Nanobody swaps against a PUA domain protein

The target is a PUA domain-containing protein from Actinomycetota, or possibly one domain of it.

Target sequence: MPHNRNLSARKLWIAFAAQHSGSVVVDDGARTALIERNTSLLHAGIVEVHGDFVAGDTVEIKDMRDVVFARGMVSVDAVQASAAAGRHSSELPDGVVTELVHRDDLVILLNTK

Starting nanobody, numbered sequentially along the chain: EVQLQASGGGFVQPGGSLRLSCAASGATSGIVGLGWFRQAPGKEREFVSAIFTVGGISHYYADSVKGRFTISRDNSKNTVYLQMNSLRAEDTATYYCAWAKIVTTNLLKLYWGQGTQVTVSS

A model of the two together, with the target as the first chain:
């Protein structure tokens, strides 16, 4: 993985080269925030968690219509992600970060196919 | 709009070689990633190799092809190549090329070509 200050190279690697280990489905508000406002993906916006991943793995990010529109590296494993899904920051256990995927580890994909 | 044409697939015996080509037409300015993927029947599409041109030129290979495959580019022809040597039965797949353009800091547009079949069999 590119280990650098060049966010474009990091995002290219996430989009092209990283193996993915599962997926998450996000609500419409989270989708809008990711696409339009370049935000991190928060646990509060997650509807479903699929697959078996560990922190640092790449997952596909799907909308409510099950369409992949992004990829990102997760900060927690699938068990933790499932437990935190849909919960606002005030509802999370102490020490659990509010982002499932930091904005610097997330890339939105426009596919021509 | 970028349109991609992949070619060069065929039948080859184990240990043989093939060279795939992916020619691009249309608006190719701003392309920062060029790569090859493959998909065998009943399997998910997998990454094979890529050239990234952001922050310098970098070449990447899946572990399964390192040392056997070489990706290269001819800018004068808007073409990326995949030289495949020491081919194995496991390399049998439909090979797809893809080109990537940065739209914004977090948004990539991907362009995909039609696949070309590579079959490695005795």

Every structure and outcome here reflects how a prediction model sees the interface, and none comes from a lab measurement.

The first mutant swaps the nanobody's leucine 110 to valine, which is expected to reduce affinity. This CDR3 residue rests against the target's Phe16, while its backbone hydrogen-bonds to the target's Leu110 and Thr112. Valine keeps the Phe16 contact and the pairing with Leu110 but lets go of Thr112. Its shorter side chain, branched close to the backbone, may seat this stretch less well. The starting design remains the template, the best so far and the base for further swaps.

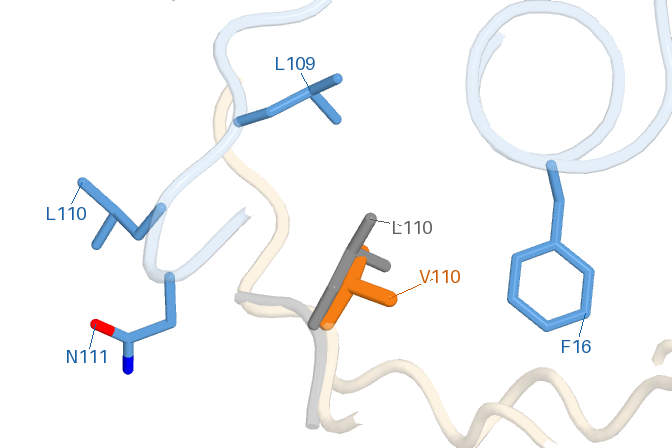
Leucine 110 to valine near the target's Phe16, Leu109, Leu110 and Asn111, with the old side chain gray, the new one orange and target residues blue. These views use one predicted model apiece and draw its polar contacts as dashes; the text follows the consensus of the predictions, so the two can differ.

Swapping phenylalanine 52 to valine and leucine 108 to tyrosine makes the nanobody far less likely to bind, by the model. Phe52, in CDR2, covers the target's Leu12, Trp13 and Phe16, a hydrophobic helix face, and valine reaches only Leu12. Tyr108 keeps the leucine's contacts, adding one with the target's Lys11 and a hydrogen bond to the backbone of Ser8. Uncovering the helix is a plausible cost, though either swap could be responsible.

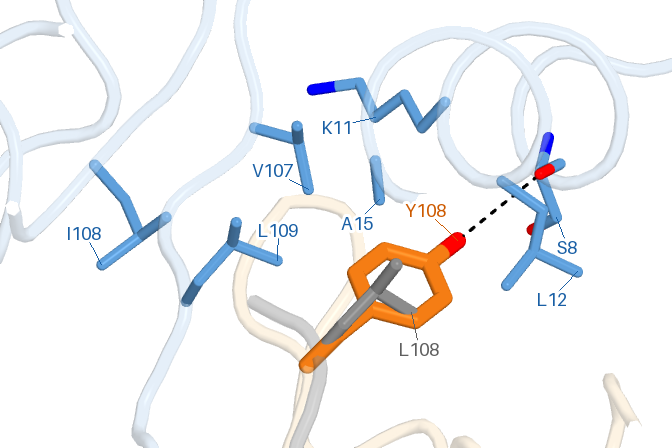
Leucine 108 to tyrosine, with the target's Ser8, Lys11, Leu12, Ala15 and Val107 to Leu109.

Glycine 35 to tryptophan, paired with tyrosine 111 to glycine, is expected to lower affinity. The tryptophan, in CDR1, presses against the target's Phe16, which glycine only grazes, but the nanobody's Phe37 loses its own contact with that ring. Meanwhile, removing Tyr111 gives up most of the contact with the target's Thr112, and the nanobody's Lys109 leaves the target's Leu110. The added bulk may simply displace existing packing.

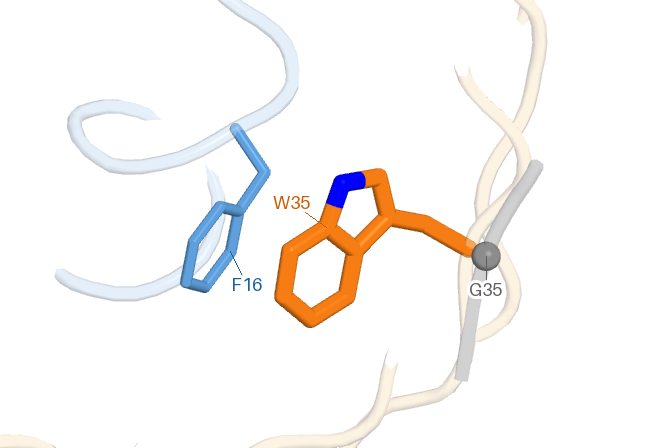
Glycine 35 to tryptophan beside the target's Phe16.

With leucine 34 to glutamine and leucine 107 to methionine, the model finds binding more likely. Position 34 only brushes the target's Phe16 with either residue. At 107, leucine lies against the target's Ile108 and Leu110, while the longer, flexible methionine bridges Ile108 and Ile35. The nanobody's Val103 picks up the target's Leu110, and its Thr105 loses a backbone hydrogen bond to Lys11. Methionine may suit this hydrophobic patch better, but its share of the gain is not isolated. Both swaps enter the template.

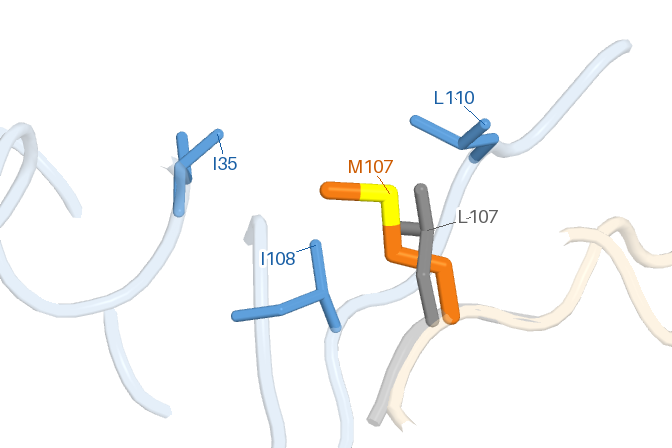
Leucine 107 to methionine among the target's Ile35, Ile108 and Leu110.

Changing glycine 35 to valine and leucine 108 to lysine is expected to reduce affinity sharply. The model cannot place this mutant with confidence, so there are no new contacts to read. In the template, Leu108 nestles against the target's Leu12 and Val107, and its backbone pairs with the target's strand at Ile108 and Leu110. A charge would probably be costly in such oily surroundings, and valine may also crowd the space near Phe16.

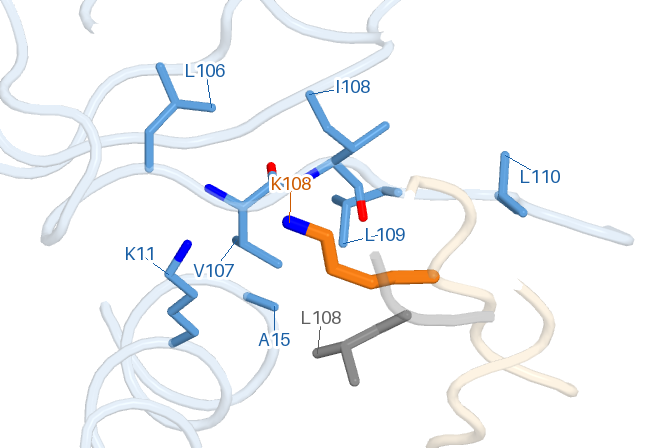
Leucine 108 to lysine laid onto the template's pose, with the target's Lys11, Ala15 and Leu106 to Leu110.

Glutamine 34 to serine with lysine 101 to glutamine leaves predicted affinity about the same. Serine skims the target's Phe16 just as glutamine does, and neither residue at 101 holds a lasting contact. Both positions seem peripheral enough to accept these polar alternatives. The template stays as it is.

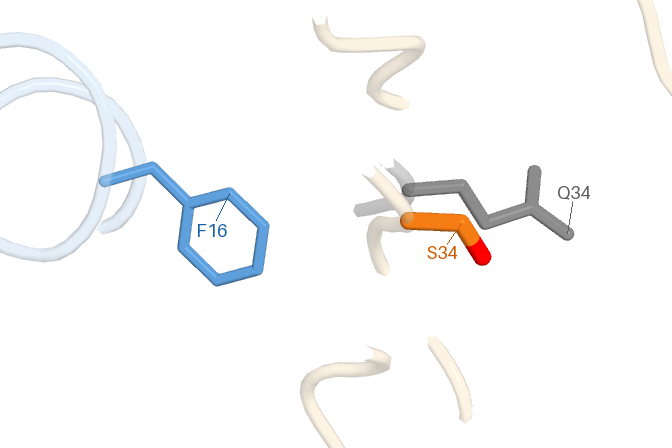
Glutamine 34 to serine near the target's Phe16.

A single swap in CDR1, glycine 33 to leucine, makes binding less likely by the model. Leucine turns the glycine's faint contacts with the target's Leu12 and Phe16 into real packing, and the nanobody's Leu108 also reaches Phe16. However, its Phe52 loses Phe16 and its Val103 loses the target's Leu110. The new side chain seems to compete for a surface that is already well covered.

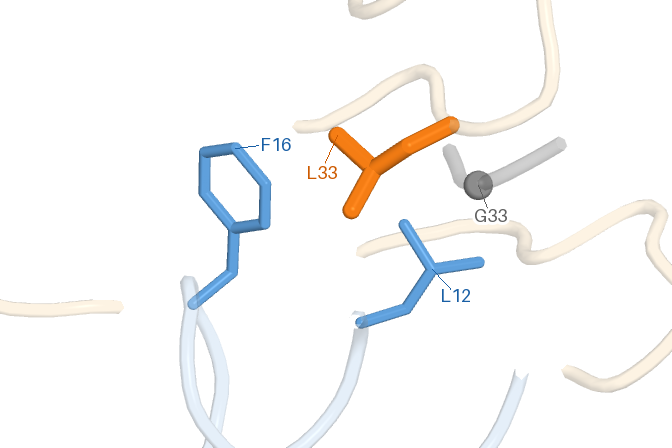
Glycine 33 to leucine beside the target's Leu12 and Phe16.

Predicted affinity hardly moves when lysine 109 is swapped to glutamate, and the template is unchanged. Both side chains lie against the target's Leu110, and glutamate also touches Thr112. Since reversing the charge matters so little, the contact probably depends on the carbon stem that the two residues share.

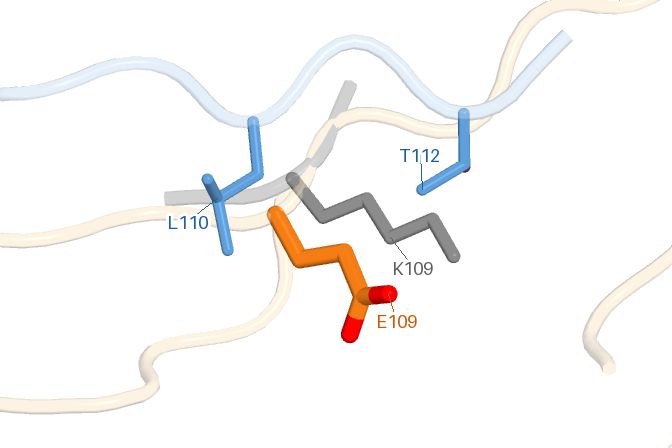
Lysine 109 to glutamate, with the target's Leu110 and Thr112.

The mutant combining valine 32 to arginine and phenylalanine 52 to histidine is expected to have reduced affinity. Val32 sits against the target's Leu12, which arginine scarcely reaches. Histidine keeps Leu12 and adds Ala9, but gives up Trp13 and Phe16. Contacts from the nanobody's Val54 to Ala9 and Tyr60 to Ala17 appear, apparently without making up the loss. Both swaps bring polar groups to a hydrophobic helix face, which may explain the result.

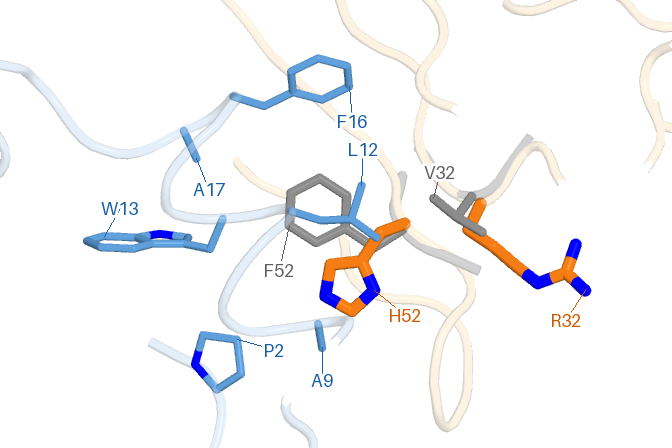
Phenylalanine 52 to histidine and valine 32 to arginine, with the target's Pro2, Ala9, Leu12, Trp13, Phe16 and Ala17.

Swapping lysine 109 to leucine is expected to enhance affinity. The side chain still meets the target's Leu110, and the nanobody's Val103 actually drops its contact with that residue, so the contacts alone do not explain the gain. Chemistry offers a likely reason: leucine gives the target's leucine a wholly nonpolar partner, where lysine and glutamate each bring a charge. Leu109 joins the template.

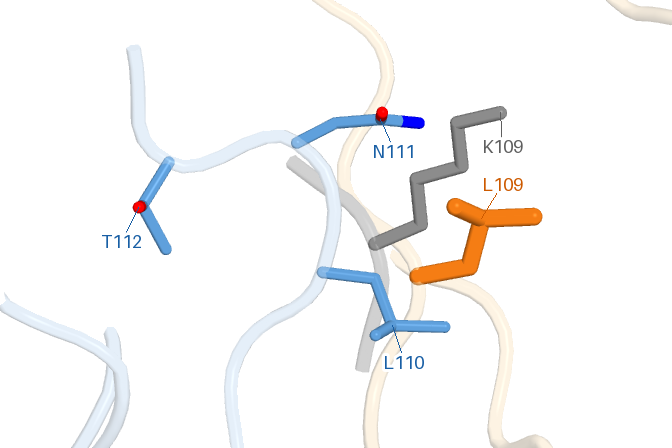
Lysine 109 to leucine, with the target's Leu110, Asn111 and Thr112.

Glutamine 34 to tryptophan together with alanine 50 to methionine is less likely to bind, by the model. The tryptophan finds no stable partner on the target. Methionine, in CDR2, extends to the target's Phe16, which alanine only brushes, but the nanobody's Ala98 loses that ring. As with the larger residues at 33 and 35, a new contact with Phe16 comes as an old one goes.

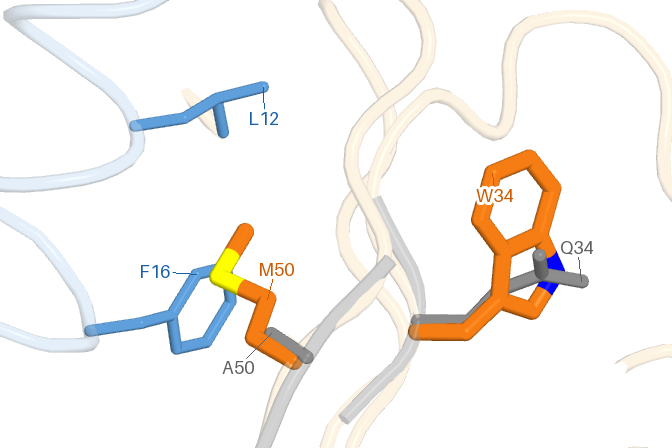
Alanine 50 to methionine and glutamine 34 to tryptophan, with the target's Leu12 and Phe16.

A large drop in affinity is expected from leucine 108 to glutamate plus leucine 109 to aspartate. The model settles on no reliable arrangement for this complex. In the template, Leu108 contacts the target's Leu12, Val107 and Leu109, while the nanobody's Leu109 covers the target's Leu110. Adjacent acids would have to give up water to lie on these nonpolar residues, which could undermine the whole strand pairing.

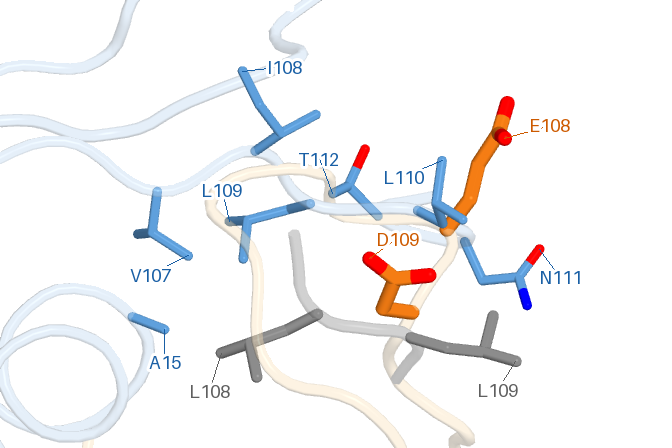
Leucine 108 to glutamate and leucine 109 to aspartate laid onto the template's pose, with the target's Ala15 and Val107 to Thr112.

Two CDR3 swaps, isoleucine 102 to alanine and valine 103 to leucine, make binding more likely by the model. Isoleucine only grazes the target's Ser8, whereas alanine sits against Leu7. Leu103 lightly touches the target's Leu110, where valine has no persistent contact. The nanobody's Thr105 now meets Asn6, its Leu108 meets Leu7 and its Leu110 meets Thr112. A smaller residue at 102 may let the target's N-terminal loop draw closer, though the credit belongs to the pair. This mutant becomes the template.

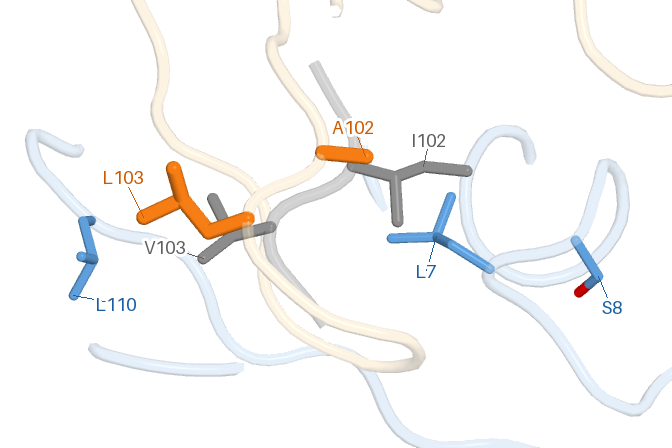
Isoleucine 102 to alanine and valine 103 to leucine, with the target's Leu7, Ser8 and Leu110.

Threonine 105 to asparagine is expected to have little effect on affinity and is not kept. Both small polar residues lean on the target's Asn6, so this loop contact does not seem to need threonine's particular shape.

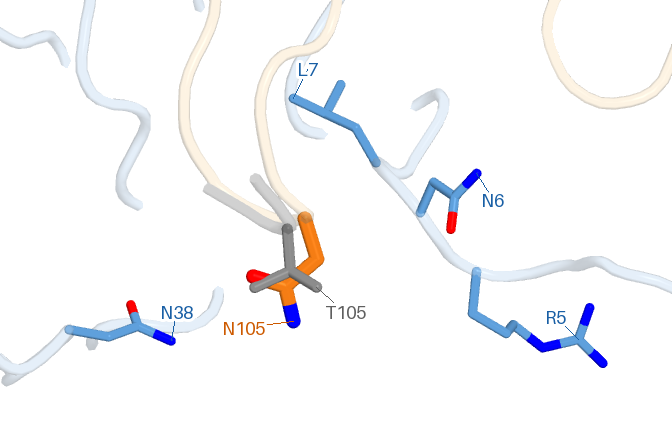
Threonine 105 to asparagine, with the target's Arg5, Asn6, Leu7 and Asn38.

The model rates binding as less likely with glycine 35 to arginine and leucine 103 back to valine. Arginine lies against the target's Phe16, but the nanobody's Phe37 loses that ring and its Glu44 loses a hydrogen bond to the target's His20. Valine gives up the light touch on the target's Leu110, while the nanobody's Met107 regains Ile35. The framework losses suggest crowding at 35, although the reversion may contribute.

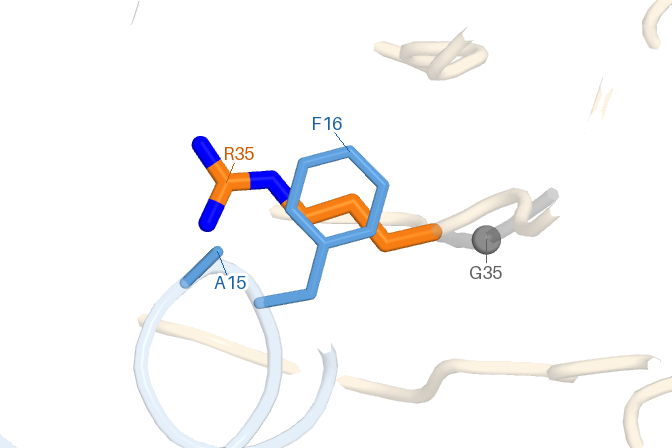
Glycine 35 to arginine beside the target's Ala15 and Phe16.

Combining glycine 35 to tryptophan with leucine 109 to glutamate is expected to reduce affinity greatly. Tryptophan again reaches the target's Phe16, this time as the nanobody's Phe47 loses it and Glu44 parts from His20. Glutamate leaves the target's Leu110 and hydrogen-bonds to Asn111. The mutant thus gives up established hydrophobic contacts on both the helix and the strand.

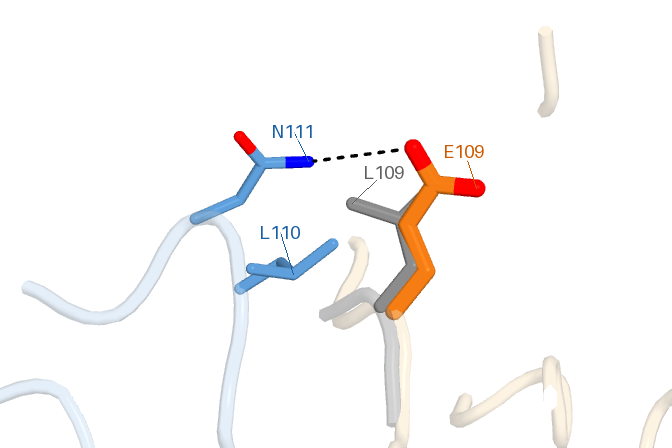
Leucine 109 to glutamate, with the target's Leu110 and Asn111.

Phenylalanine 52 to leucine with threonine 105 to valine is about as likely to bind as the template, by the model, and is not adopted. Unlike valine or histidine at 52, leucine still spans the target's Leu12, Trp13 and Phe16, suggesting that nonpolar reach matters more than an aromatic ring. Val105 trades Asn6 for glancing contacts with the target's Asn4, Leu7, Ser8 and Lys11, and the nanobody's Leu110 loses the target's Leu109.

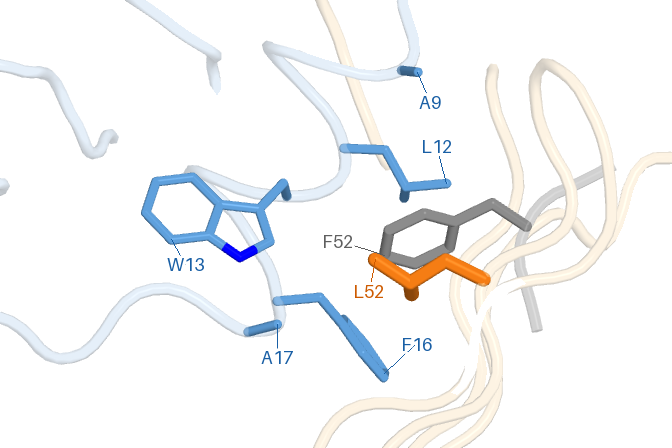
Phenylalanine 52 to leucine, with the target's Ala9, Leu12, Trp13, Phe16 and Ala17.

On its own, leucine 109 to glutamate is expected to reduce affinity. Glutamate abandons the target's Leu110 to lie against Asn111 and hydrogen-bond with it, while the nanobody's Trp112 loses its bond to the Asn111 backbone. This fits the earlier pattern, with glutamate on a par with lysine and leucine ahead of both. The predicted loss is smaller than when Trp35 is also present, which points to a separate cost for that tryptophan.

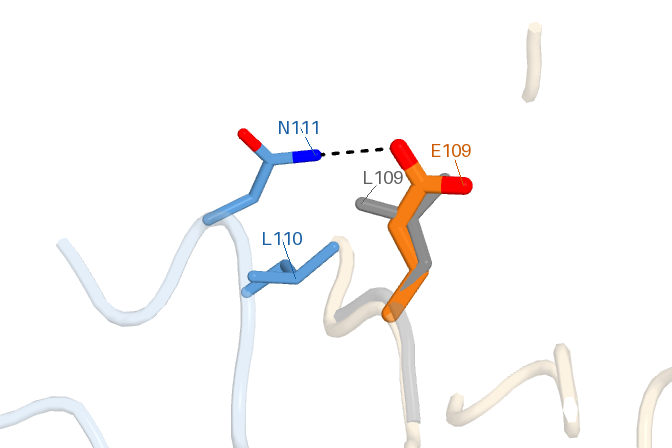
Leucine 109 to glutamate as a single swap, beside the target's Leu110 and Asn111.

Swapping threonine 105 to proline brings no clear change in expected affinity, so the template keeps threonine. Proline contacts the target's Asn4 in place of Asn6, and the nanobody's Asn106 gains a hydrogen bond to Lys11. The target's N-terminal loop appears able to accommodate quite different residues here.

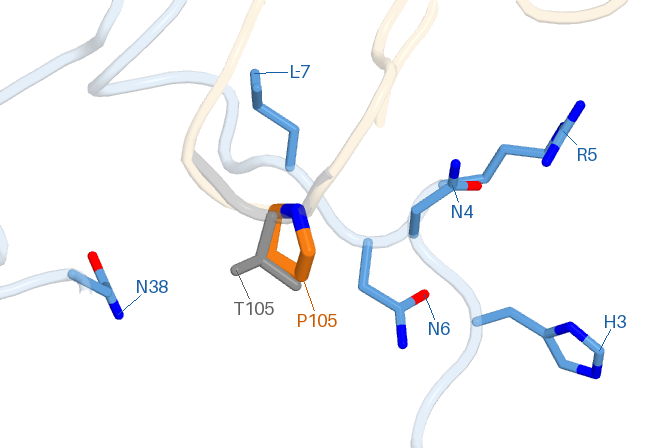
Threonine 105 to proline, with the target's His3 to Leu7 and Asn38.

The best design overall carries leucine 34 to glutamine, isoleucine 102 to alanine, valine 103 to leucine, leucine 107 to methionine and lysine 109 to leucine. By the model, it is far more likely to bind than the starting nanobody, and its interface is predicted with confidence.

Its sequence is: EVQLQASGGGFVQPGGSLRLSCAASGATSGIVGQGWFRQAPGKEREFVSAIFTVGGISHYYADSVKGRFTISRDNSKNTVYLQMNSLRAEDTATYYCAWAKALTTNMLLLYWGQGTQVTVSS

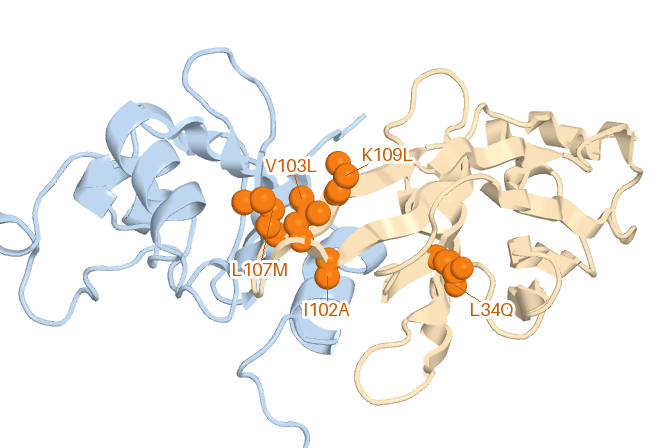
The whole final complex, with the target pale blue, the nanobody pale orange and the side chains that differ from the start as orange spheres.

Against this target, the predictions favor a CDR3 that pairs its backbone with the target's strand at Ile108 and Leu110 and presents hydrophobic side chains along it. On the nanobody, that means methionine at 107 and leucines at 108, 109 and 110, with Asn106 hydrogen-bonding to the target's Asn38. Alanine at 102, beside the target's Leu7, is favored together with leucine at 103.

The predictions also favor nonpolar cover for the target's helix at Leu12, Trp13 and Phe16. Nanobody position 52 does best with enough reach to span that face, as phenylalanine and leucine have. Val32, Phe37, Phe47, Val54, Tyr60 and Ala100 complete the cover, while Glu44, Arg45 and Trp112 add hydrogen bonds at the edges. Position 105 is tolerant, and 34 and 101 accept the polar alternatives tried.

The swaps to avoid, by the model, are charges at 108 or 109, valine at 110, and probably a short or polar residue at 52. Extra bulk at 33, 35 or 50 also appears only in mutants with lower predicted affinity, though most of those carry another swap. The target's Phe16 seems already well enclosed, and the predictions favor keeping those positions small.